# Shaping a minibinder against the NYN domain of KHNYN

A phenylalanine on a helix of the RNase NYN domain of human KHNYN offers binders an aromatic surface to lean on, with charged side chains to one side and the edge of a strand to the other.

Target sequence: LRHIVIDGSNVAMVHGLQHYFSSRGIAIAVQYFWDRGHRDITVFVPQWRFSKDAKVRESHFLQKLYSLSLLSLTPSRVMDGKRISSYDDRFMVKLAEETDGIIVSNDQFRDLAEESEKWMAIIRERLLPFTFVGNLFMVPDDPLGRNGPTLDE

Starting minibinder, 87 residues: GEEEKQEYIKGMEYLIKFAKENPDLLSDRQKELVKKAKSLLKKLRNPNVTLDDISAKDLVEVLKFIQQVDLYEKEKREKKEKKKNGQ

Co-folded model of the target and the binder:
């Protein structure tokens, strides 16, 4: 079974309709893969989302995922009160390559793909987009076209 | 970047300190993770090493252990506070 790398921020914001960070969205995505036999799951969430002022909805889902060792908190950088580029995208792509895994995200990682053909090839091969309809999490039957990798490889 | 390296360095130092102060709390597997953390720390302190040179898998394994130590330390503090307040 392939390692499942979940872009926690992307999933949370899609479920939150781009208005709020939804921990429930992350939990639903994790449950989807768990129900299909996956146990090697890593959810990437920026560390600052665990602060008191992070404006995270239903944070008990994040706390539970953290306690189950399914969450990996990433450092974030603040300069002049602003978030500067996150290492999260690069870290997720490296992890997916090293573990022969997939990345669950609707982010295309364009900056990283433009950096080198190596990163572009990894992203093309391992990126799995998704859709929410309410609390229903869905992935395409053939996420990389008819010849692309599948979750059951 | 360099800022992320420094955050990972801080985490490794925290874990190593915890292990030194609490040797009886660690399983054999957890002791192996501390050895991995020491190896990662040595690499991260090298200015010629970038995060791209570091195994993401190794880093995640160690980071998840650091998180478990953090949970243990948090629970320990909460028990101490309840005992103090529950007179």
């Amino acid at each position: 079974l392939r390692h499942i790398v979940i872009d926690g921020s992307n999933v949370a914001m899609v479920h939150g309709l781009q208005h709020y960070f939804s921990s429930r969205g992350i939990a639903i995505a994790v449950q989807y893969f768990w129900d299909r036999g996956h146990r090697d799951i890593t959810v990437f969430v920026p560390q600052w989302r665990f602060s008191k002022d992070a404006k995270v909805r239903e944070s008990h889902f994040l706390q539970k995922l953290y306690s189950l060792s399914l969450l990996s908190l990433t450092p974030s950088r603040v300069m002049d009160g602003k978030r500067i580029s996150s290492y999260d995208d690069r870290f997720m792509v490296k992890l997916a390559e090293e573990t022969d895994g997939i990345i669950v995200s609707n982010d295309q990682f364009r900056d990283l793909a433009e950096e080198s053909e190596k990163w572009m090839a990894i992203i093309r091969e391992r990126l799995l987009p998704f859709t929410f309809v309410g609390n229903l999490f869905m992935v395409p039957d053939d996420p990389l076209g008819r010849n692309g990798p599948t979750l059951d490889e | 970047g360099e800022e992320e390296k420094q955050e990972y360095i801080k985490g490794m130092e925290y874990l190593i300190k915890f292990a030194k102060e609490n040797p009886d709390l660690l399983s054999d597997r957890q002791k192996e993770l501390v050895k991995k953390a020491k190896s990662l720390l040595k690499k991260l302190r090298n200015p010629n090493v970038t995060l791209d040179d570091i195994s993401a898998k190794d880093l995640v394994e160690v980071l998840k252990f650091i998180q478990q130590v953090d949970l243990y330390e948090k629970e320990k503090r909460e028990k101490k506070e309840k005992k103090k307040n529950g007179q």

All structures and binding effects described here came from calculation, not experiment. Each round mutated the incumbent, the best binder so far, and was judged against it.

## The target helix and strand edge

Round 1 changed Ala56 to Lys and Gln67 to Trp, both in the binder's third helix. Ala56 had nestled against target Phe91, Lys94 and Leu95, while Gln67 had hydrogen-bonded to the backbone of target Leu71 and Leu73. The predicted loss was large. No reliable pose emerged, perhaps because one or both sites lacked room.

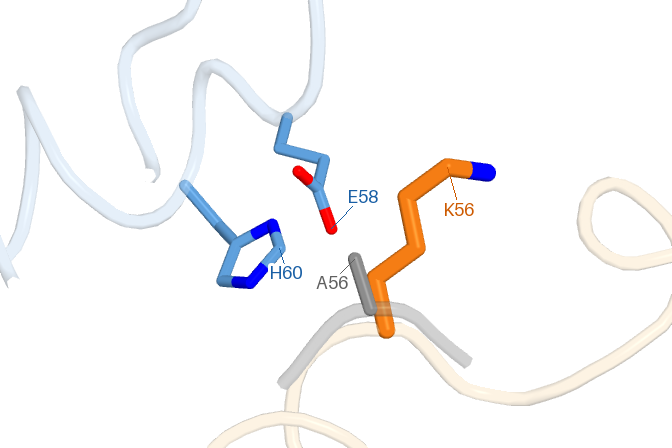
Ala56 to Lys, with the old binder laid onto the new pose, the old side chain gray, the new one orange, and target Glu58 and His60 blue. Throughout, dashed lines are the polar contacts of just the one model drawn; the text goes by what most predictions agree on, which may be fewer bonds.

Round 2 tried Asp52 to Glu, at a loop salt bridge to target Arg90, and Gln67 to Asn. The pair ranked slightly worse. Glu52 kept the bridge but approached the like charge of target Glu115, and Asn67, apparently too short, missed the bond to target Leu73.

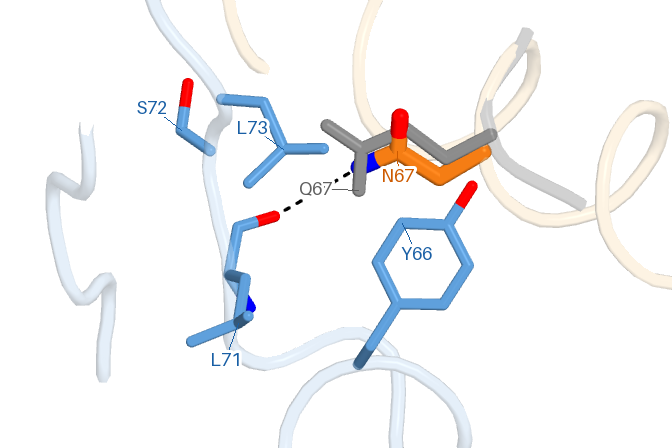
Gln67 to Asn beside target Tyr66, Leu71, Ser72 and Leu73.

## Outlying positions and the binder's loop

Ala19 to Gly and Leu25 to Lys, in round 3, altered residues with no steady target contact. Predicted binding was essentially unchanged, and the incumbent stayed. Neither replacement engaged the target.

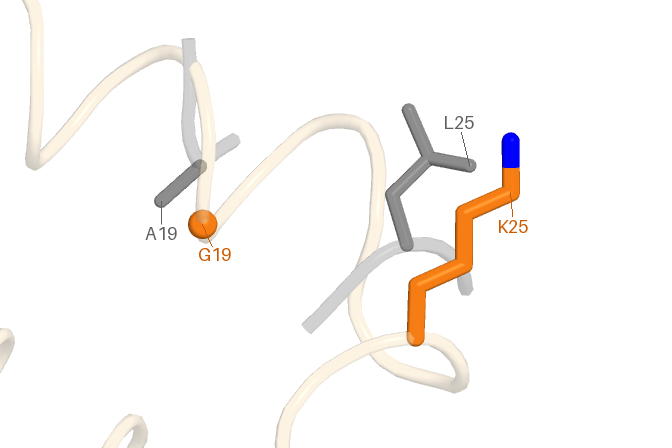
Ala19 to Gly and Leu25 to Lys, with no target residue near enough to draw.

Round 4 paired Glu3 to Gln with Leu51 to Val. Glu3 had formed a salt bridge with target Arg77, and Leu51 had rested on target Tyr87. A slight predicted loss followed. Val51 still touched that tyrosine, but Gln3 could form no salt bridge and binder Asp52 lost its own, which may explain the cost.

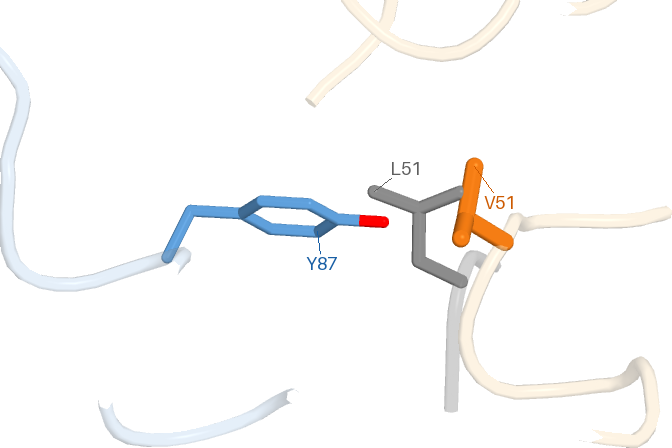
Leu51 to Val against target Tyr87.

## Around target Phe91 and Tyr66

In round 5 came Ala56 to Pro and Leu71 to Gln. The alanine's backbone had bonded to target Glu98, and the leucine had lain against target Tyr66 and Ser67. This was a poorer predicted binder. Proline, lacking an amide hydrogen, kept the packing but lost the bond, and Gln71 only grazed target Tyr66. Either could have mattered.

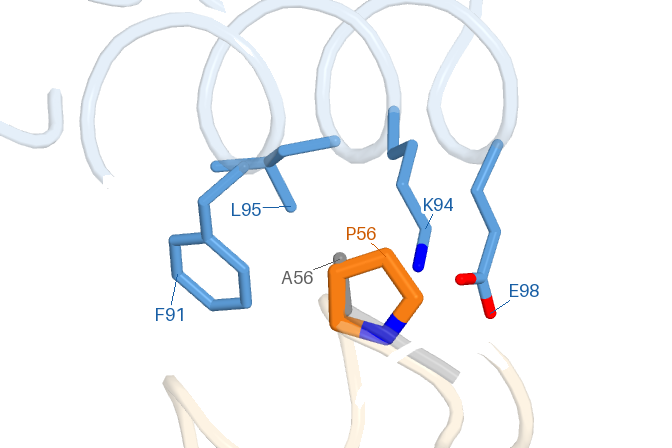
Ala56 to Pro among target Phe91, Lys94, Leu95 and Glu98.

Round 6 changed Tyr8 to Phe, next to target Pro75, and Gln68 to His, at a hydrogen bond to target Ser69. The calculation disfavored the pair. Phe8 added contact with target Phe91, but His68 had no steady partner and binder Glu3 left target Arg77, losses that possibly outweighed the new packing.

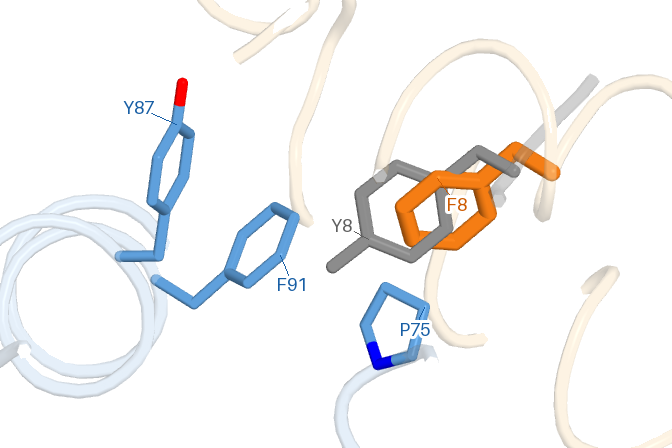
Tyr8 to Phe near target Pro75, Tyr87 and Phe91.

Round 7 introduced Ser55 to Tyr and Ala56 to Tyr, replacing neighbors that both hydrogen-bonded to target Glu98. The variant ranked far worse. It could not be placed with confidence, suggesting that the rings did not fit so close to the target helix.

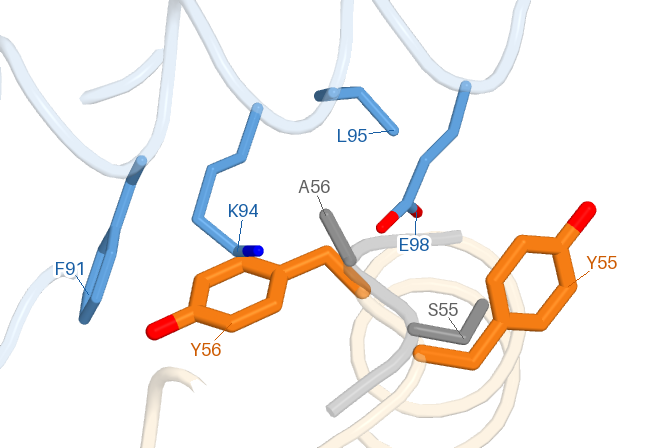
Ser55 to Tyr and Ala56 to Tyr with target Phe91, Lys94, Leu95 and Glu98.

Round 8 combined Lys43 to Arg, which lay off the interface, with Ala56 to Pro, against the target helix. The design was predicted to bind more weakly. Arg43 made no steady contact, and Pro56 again lacked the backbone bond to target Glu98, making proline the likelier cause.

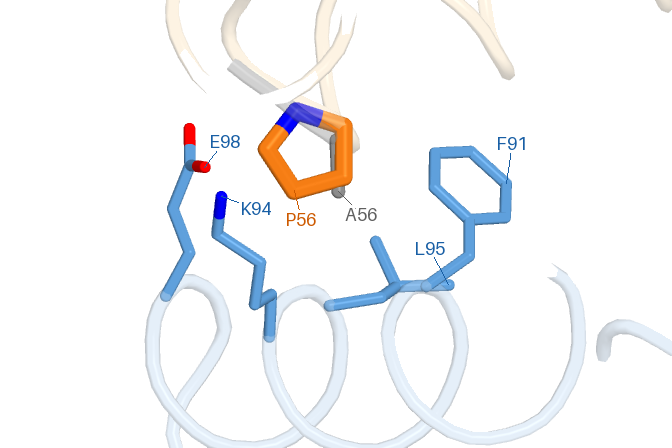
Ala56 to Pro facing target Phe91, Lys94, Leu95 and Glu98.

Val60 to Trp and Gln67 to Tyr made up round 9. The valine had touched target Phe91 and Leu95, and the glutamine had bonded to the strand edge. The result was a large predicted loss. With no trustworthy pose to inspect, crowding by the rings remained only a plausible explanation.

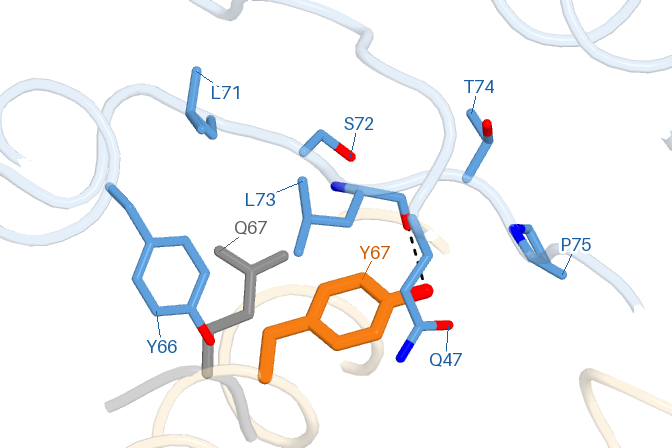
Gln67 to Tyr near target Gln47, Tyr66 and Leu71 through Pro75.

## Target Pro75 and the neighboring surfaces

Round 10, still working from the starting design, made Glu7 to Tyr and Gln68 to Asn. Glu7 had touched only target Pro75, and Gln68 had bonded to target Ser69. The pair brought a predicted gain and became the incumbent. Tyr7 spread across target Gln47, Thr74 and Pro75 and hydrogen-bonded to the backbone of target Leu73. Since Asn68 merely preserved an existing bond, the tyrosine probably contributed more, offering both a broad ring and a polar tip.

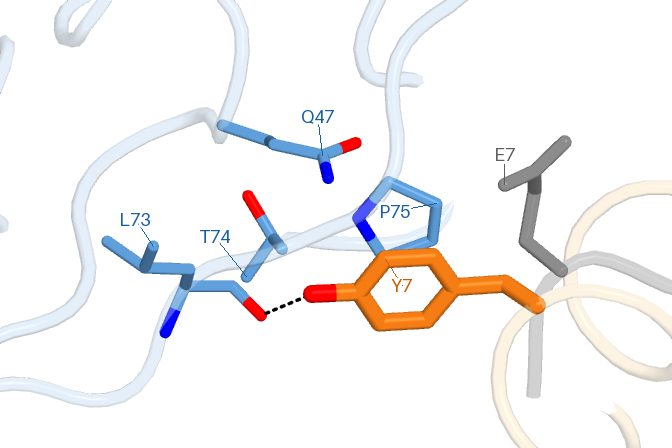
Glu7 to Tyr with target Gln47, Leu73, Thr74 and Pro75.

Round 11 combined Ile54 to Asp, Ala56 to Trp, Val60 to Ala and Gln67 to Tyr. Ile54 had bonded through its backbone to target Lys94, Ala56 and Val60 had covered target Phe91 and Leu95, and Gln67 had held the strand edge. The calculation strongly disfavored this set. As in earlier rounds with bulky residues at 56 or 67, no dependable pose appeared.

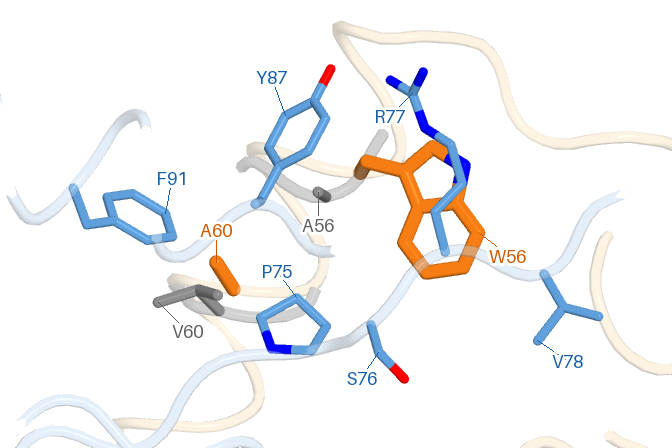
Ala56 to Trp and Val60 to Ala, with the old binder laid onto the new pose, near target Pro75, Arg77, Tyr87 and Phe91.

In round 12, Asp52 to Glu and Asn68 to Phe replaced partners of target Arg90 and Ser69, respectively. The variant ranked about level and was not adopted. Glu52 retained the salt bridge while Phe68 made no steady contact, suggesting that the hydrogen bond from position 68 was worth little.

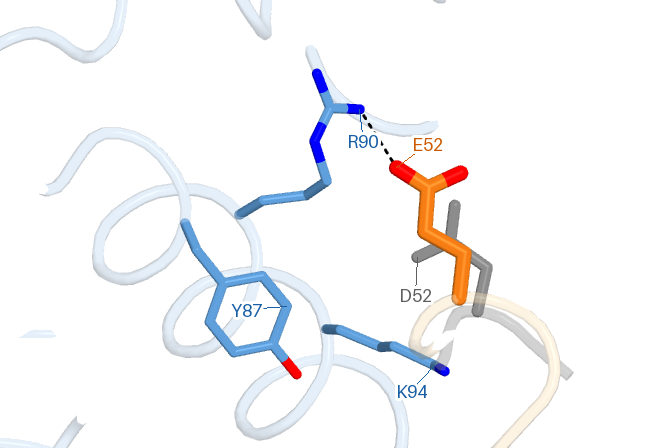
Asp52 to Glu beside target Tyr87, Arg90 and Lys94.

## Along the target strand

Round 13 brought Tyr7 to Glu, Lys57 to Arg, Leu63 to Glu and Gln67 to Pro. Tyr7 and Gln67 had both bonded to target Leu73, while Lys57 had touched target Thr99 and Leu63 target Ser72. Weaker binding was predicted. Arg57 kept the lysine's contacts, and Glu63 bonded to target Ser72 and Leu73. That apparently could not offset the strand bonds lost at 7 and 67, or the strain of a proline within a helix.

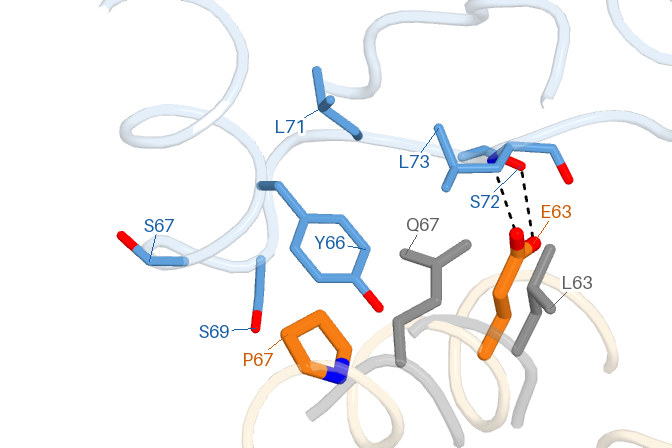
Gln67 to Pro and Leu63 to Glu along target Tyr66, Leu71, Ser72 and Leu73.

Round 14 tried Tyr7 to Glu, at the strand, with Leu71 to Phe, over target Tyr66 and Ser67. This was a far poorer predicted binder. Phe71 kept the leucine's partners, whereas Glu7 reached only target Pro75. Losing the tyrosine likely hurt, though the bulkier Phe71 may have added to the cost.

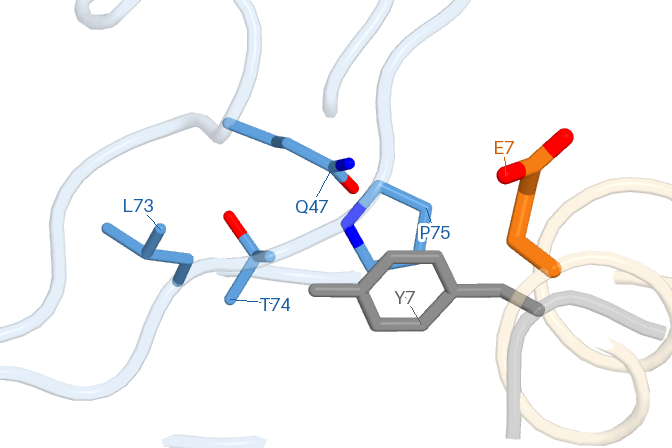
Tyr7 to Glu beside target Gln47, Leu73, Thr74 and Pro75.

Round 15 made Leu63 to Arg and Val69 to Ala. The leucine had leaned on target Ser72, and the valine had no steady partner. The design ranked better and took over as incumbent. Arg63 only brushed target Gln47, Ser72 and Leu73, Ala69 stayed off the interface, and binder Tyr8 gained contact with target Phe91. These small shifts did not clearly explain the result.

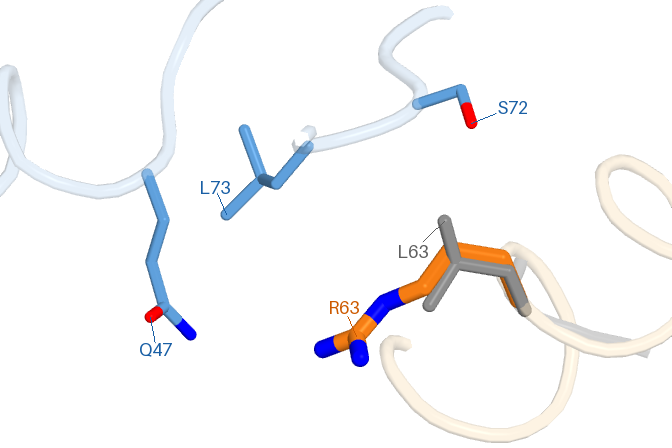
Leu63 to Arg near target Gln47, Ser72 and Leu73.

## The binder's first helix and the rim

Glu3 to Trp and Tyr7 to Thr, in round 16, replaced the salt-bridge partner of target Arg77 and the ring on the strand. Predicted binding was far weaker. Trp3 lay against target Pro75, Ser76, Ile84 and Ser85, but Thr7 touched only Pro75. The new packing seemingly could not replace what the two old residues had supplied.

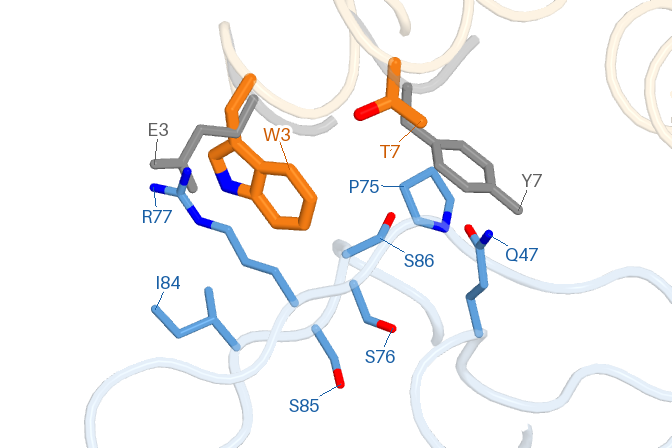
Glu3 to Trp and Tyr7 to Thr with target Pro75, Ser76, Arg77, Ile84 and Ser85.

Round 17 combined Ser27 to Asn, Lys36 to Leu, Glu61 to Gln and Asp70 to Gln. Only Asp70 had made a steady contact, a hydrogen bond to target Tyr66. The calculation favored the set, which became the incumbent. Gln70 scarcely reached that tyrosine and the others remained off the interface, so the contacts left the gain unexplained.

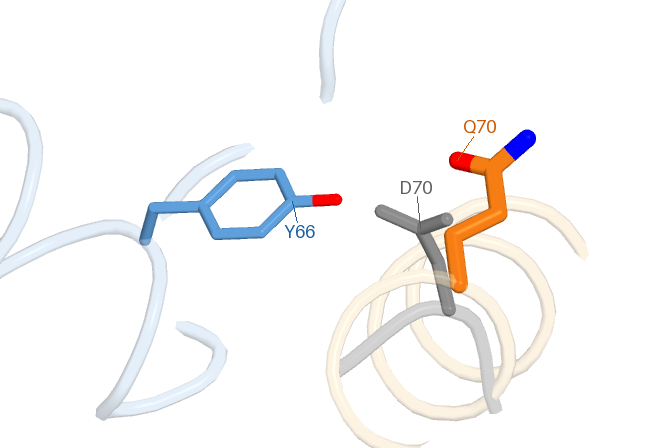
Asp70 to Gln beside target Tyr66.

Round 18 tried Tyr7 to Glu, Asn48 to Asp, Arg63 to Asn and Asn68 to Gln. Tyr7 had lain on the strand, Arg63 had skimmed it, Asn68 had bonded to target Ser69, and Asn48 had no partner. The variant ranked worse. Gln68 kept its bond and Asn63 bonded to target Ser72 and Leu73, but Glu7 again touched only target Pro75, the likeliest source of the loss.

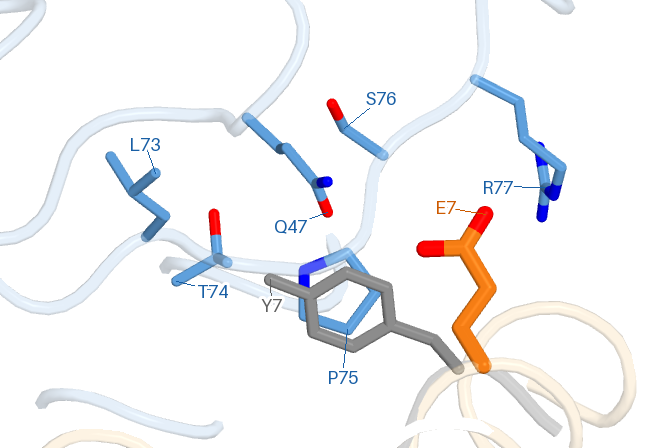
Tyr7 to Glu with target Gln47 and Leu73 through Arg77.

## The whole interface

The best design came from round 17 and ranked far better than the start. It carried Tyr7 and Asn68 from round 10, Arg63 and Ala69 from round 15, and Asn27, Leu36, Gln61 and Gln70 from round 17.

Final sequence: GEEEKQYYIKGMEYLIKFAKENPDLLNDRQKELVKLAKSLLKKLRNPNVTLDDISAKDLVQVRKFIQNAQLYEKEKREKKEKKKNGQ

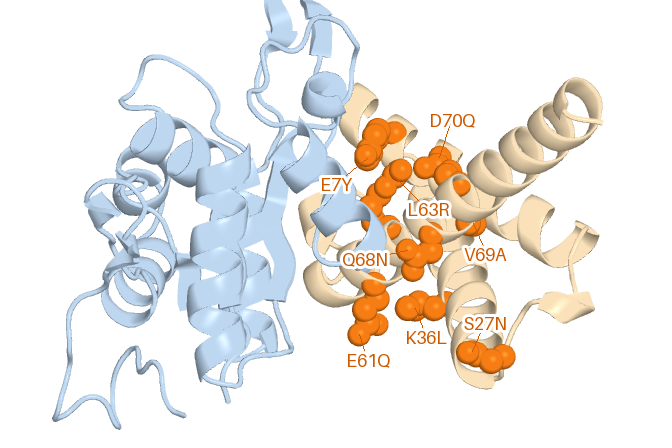
The final complex, with the target pale blue, the binder pale orange and the side chains that differ from the start as orange spheres.

At the target's strand edge, the predictions favored side chains able to reach the backbone. Binder Tyr7 bonded to target Leu73 while covering Gln47, Thr74 and Pro75, and binder Gln67 bonded to target Leu71 and Leu73. Every variant that gave up either ranked worse, although no mutation was tested alone.

At the target helix, they favored a small Ala56 with its amide free for target Glu98, backed by binder Leu59 and Val60 on the hydrophobic patch around target Phe91 and Leu95. Binder Leu71 suited target Tyr66, and binder Lys64, never varied, bonded to target Thr42. Position 68 appeared more tolerant, and Arg63 was favored alongside Ala69 for no clear reason.

The calculations argued against bulky residues or proline at 56 and 67, and against glutamate or threonine in place of Tyr7, even when new contacts formed elsewhere.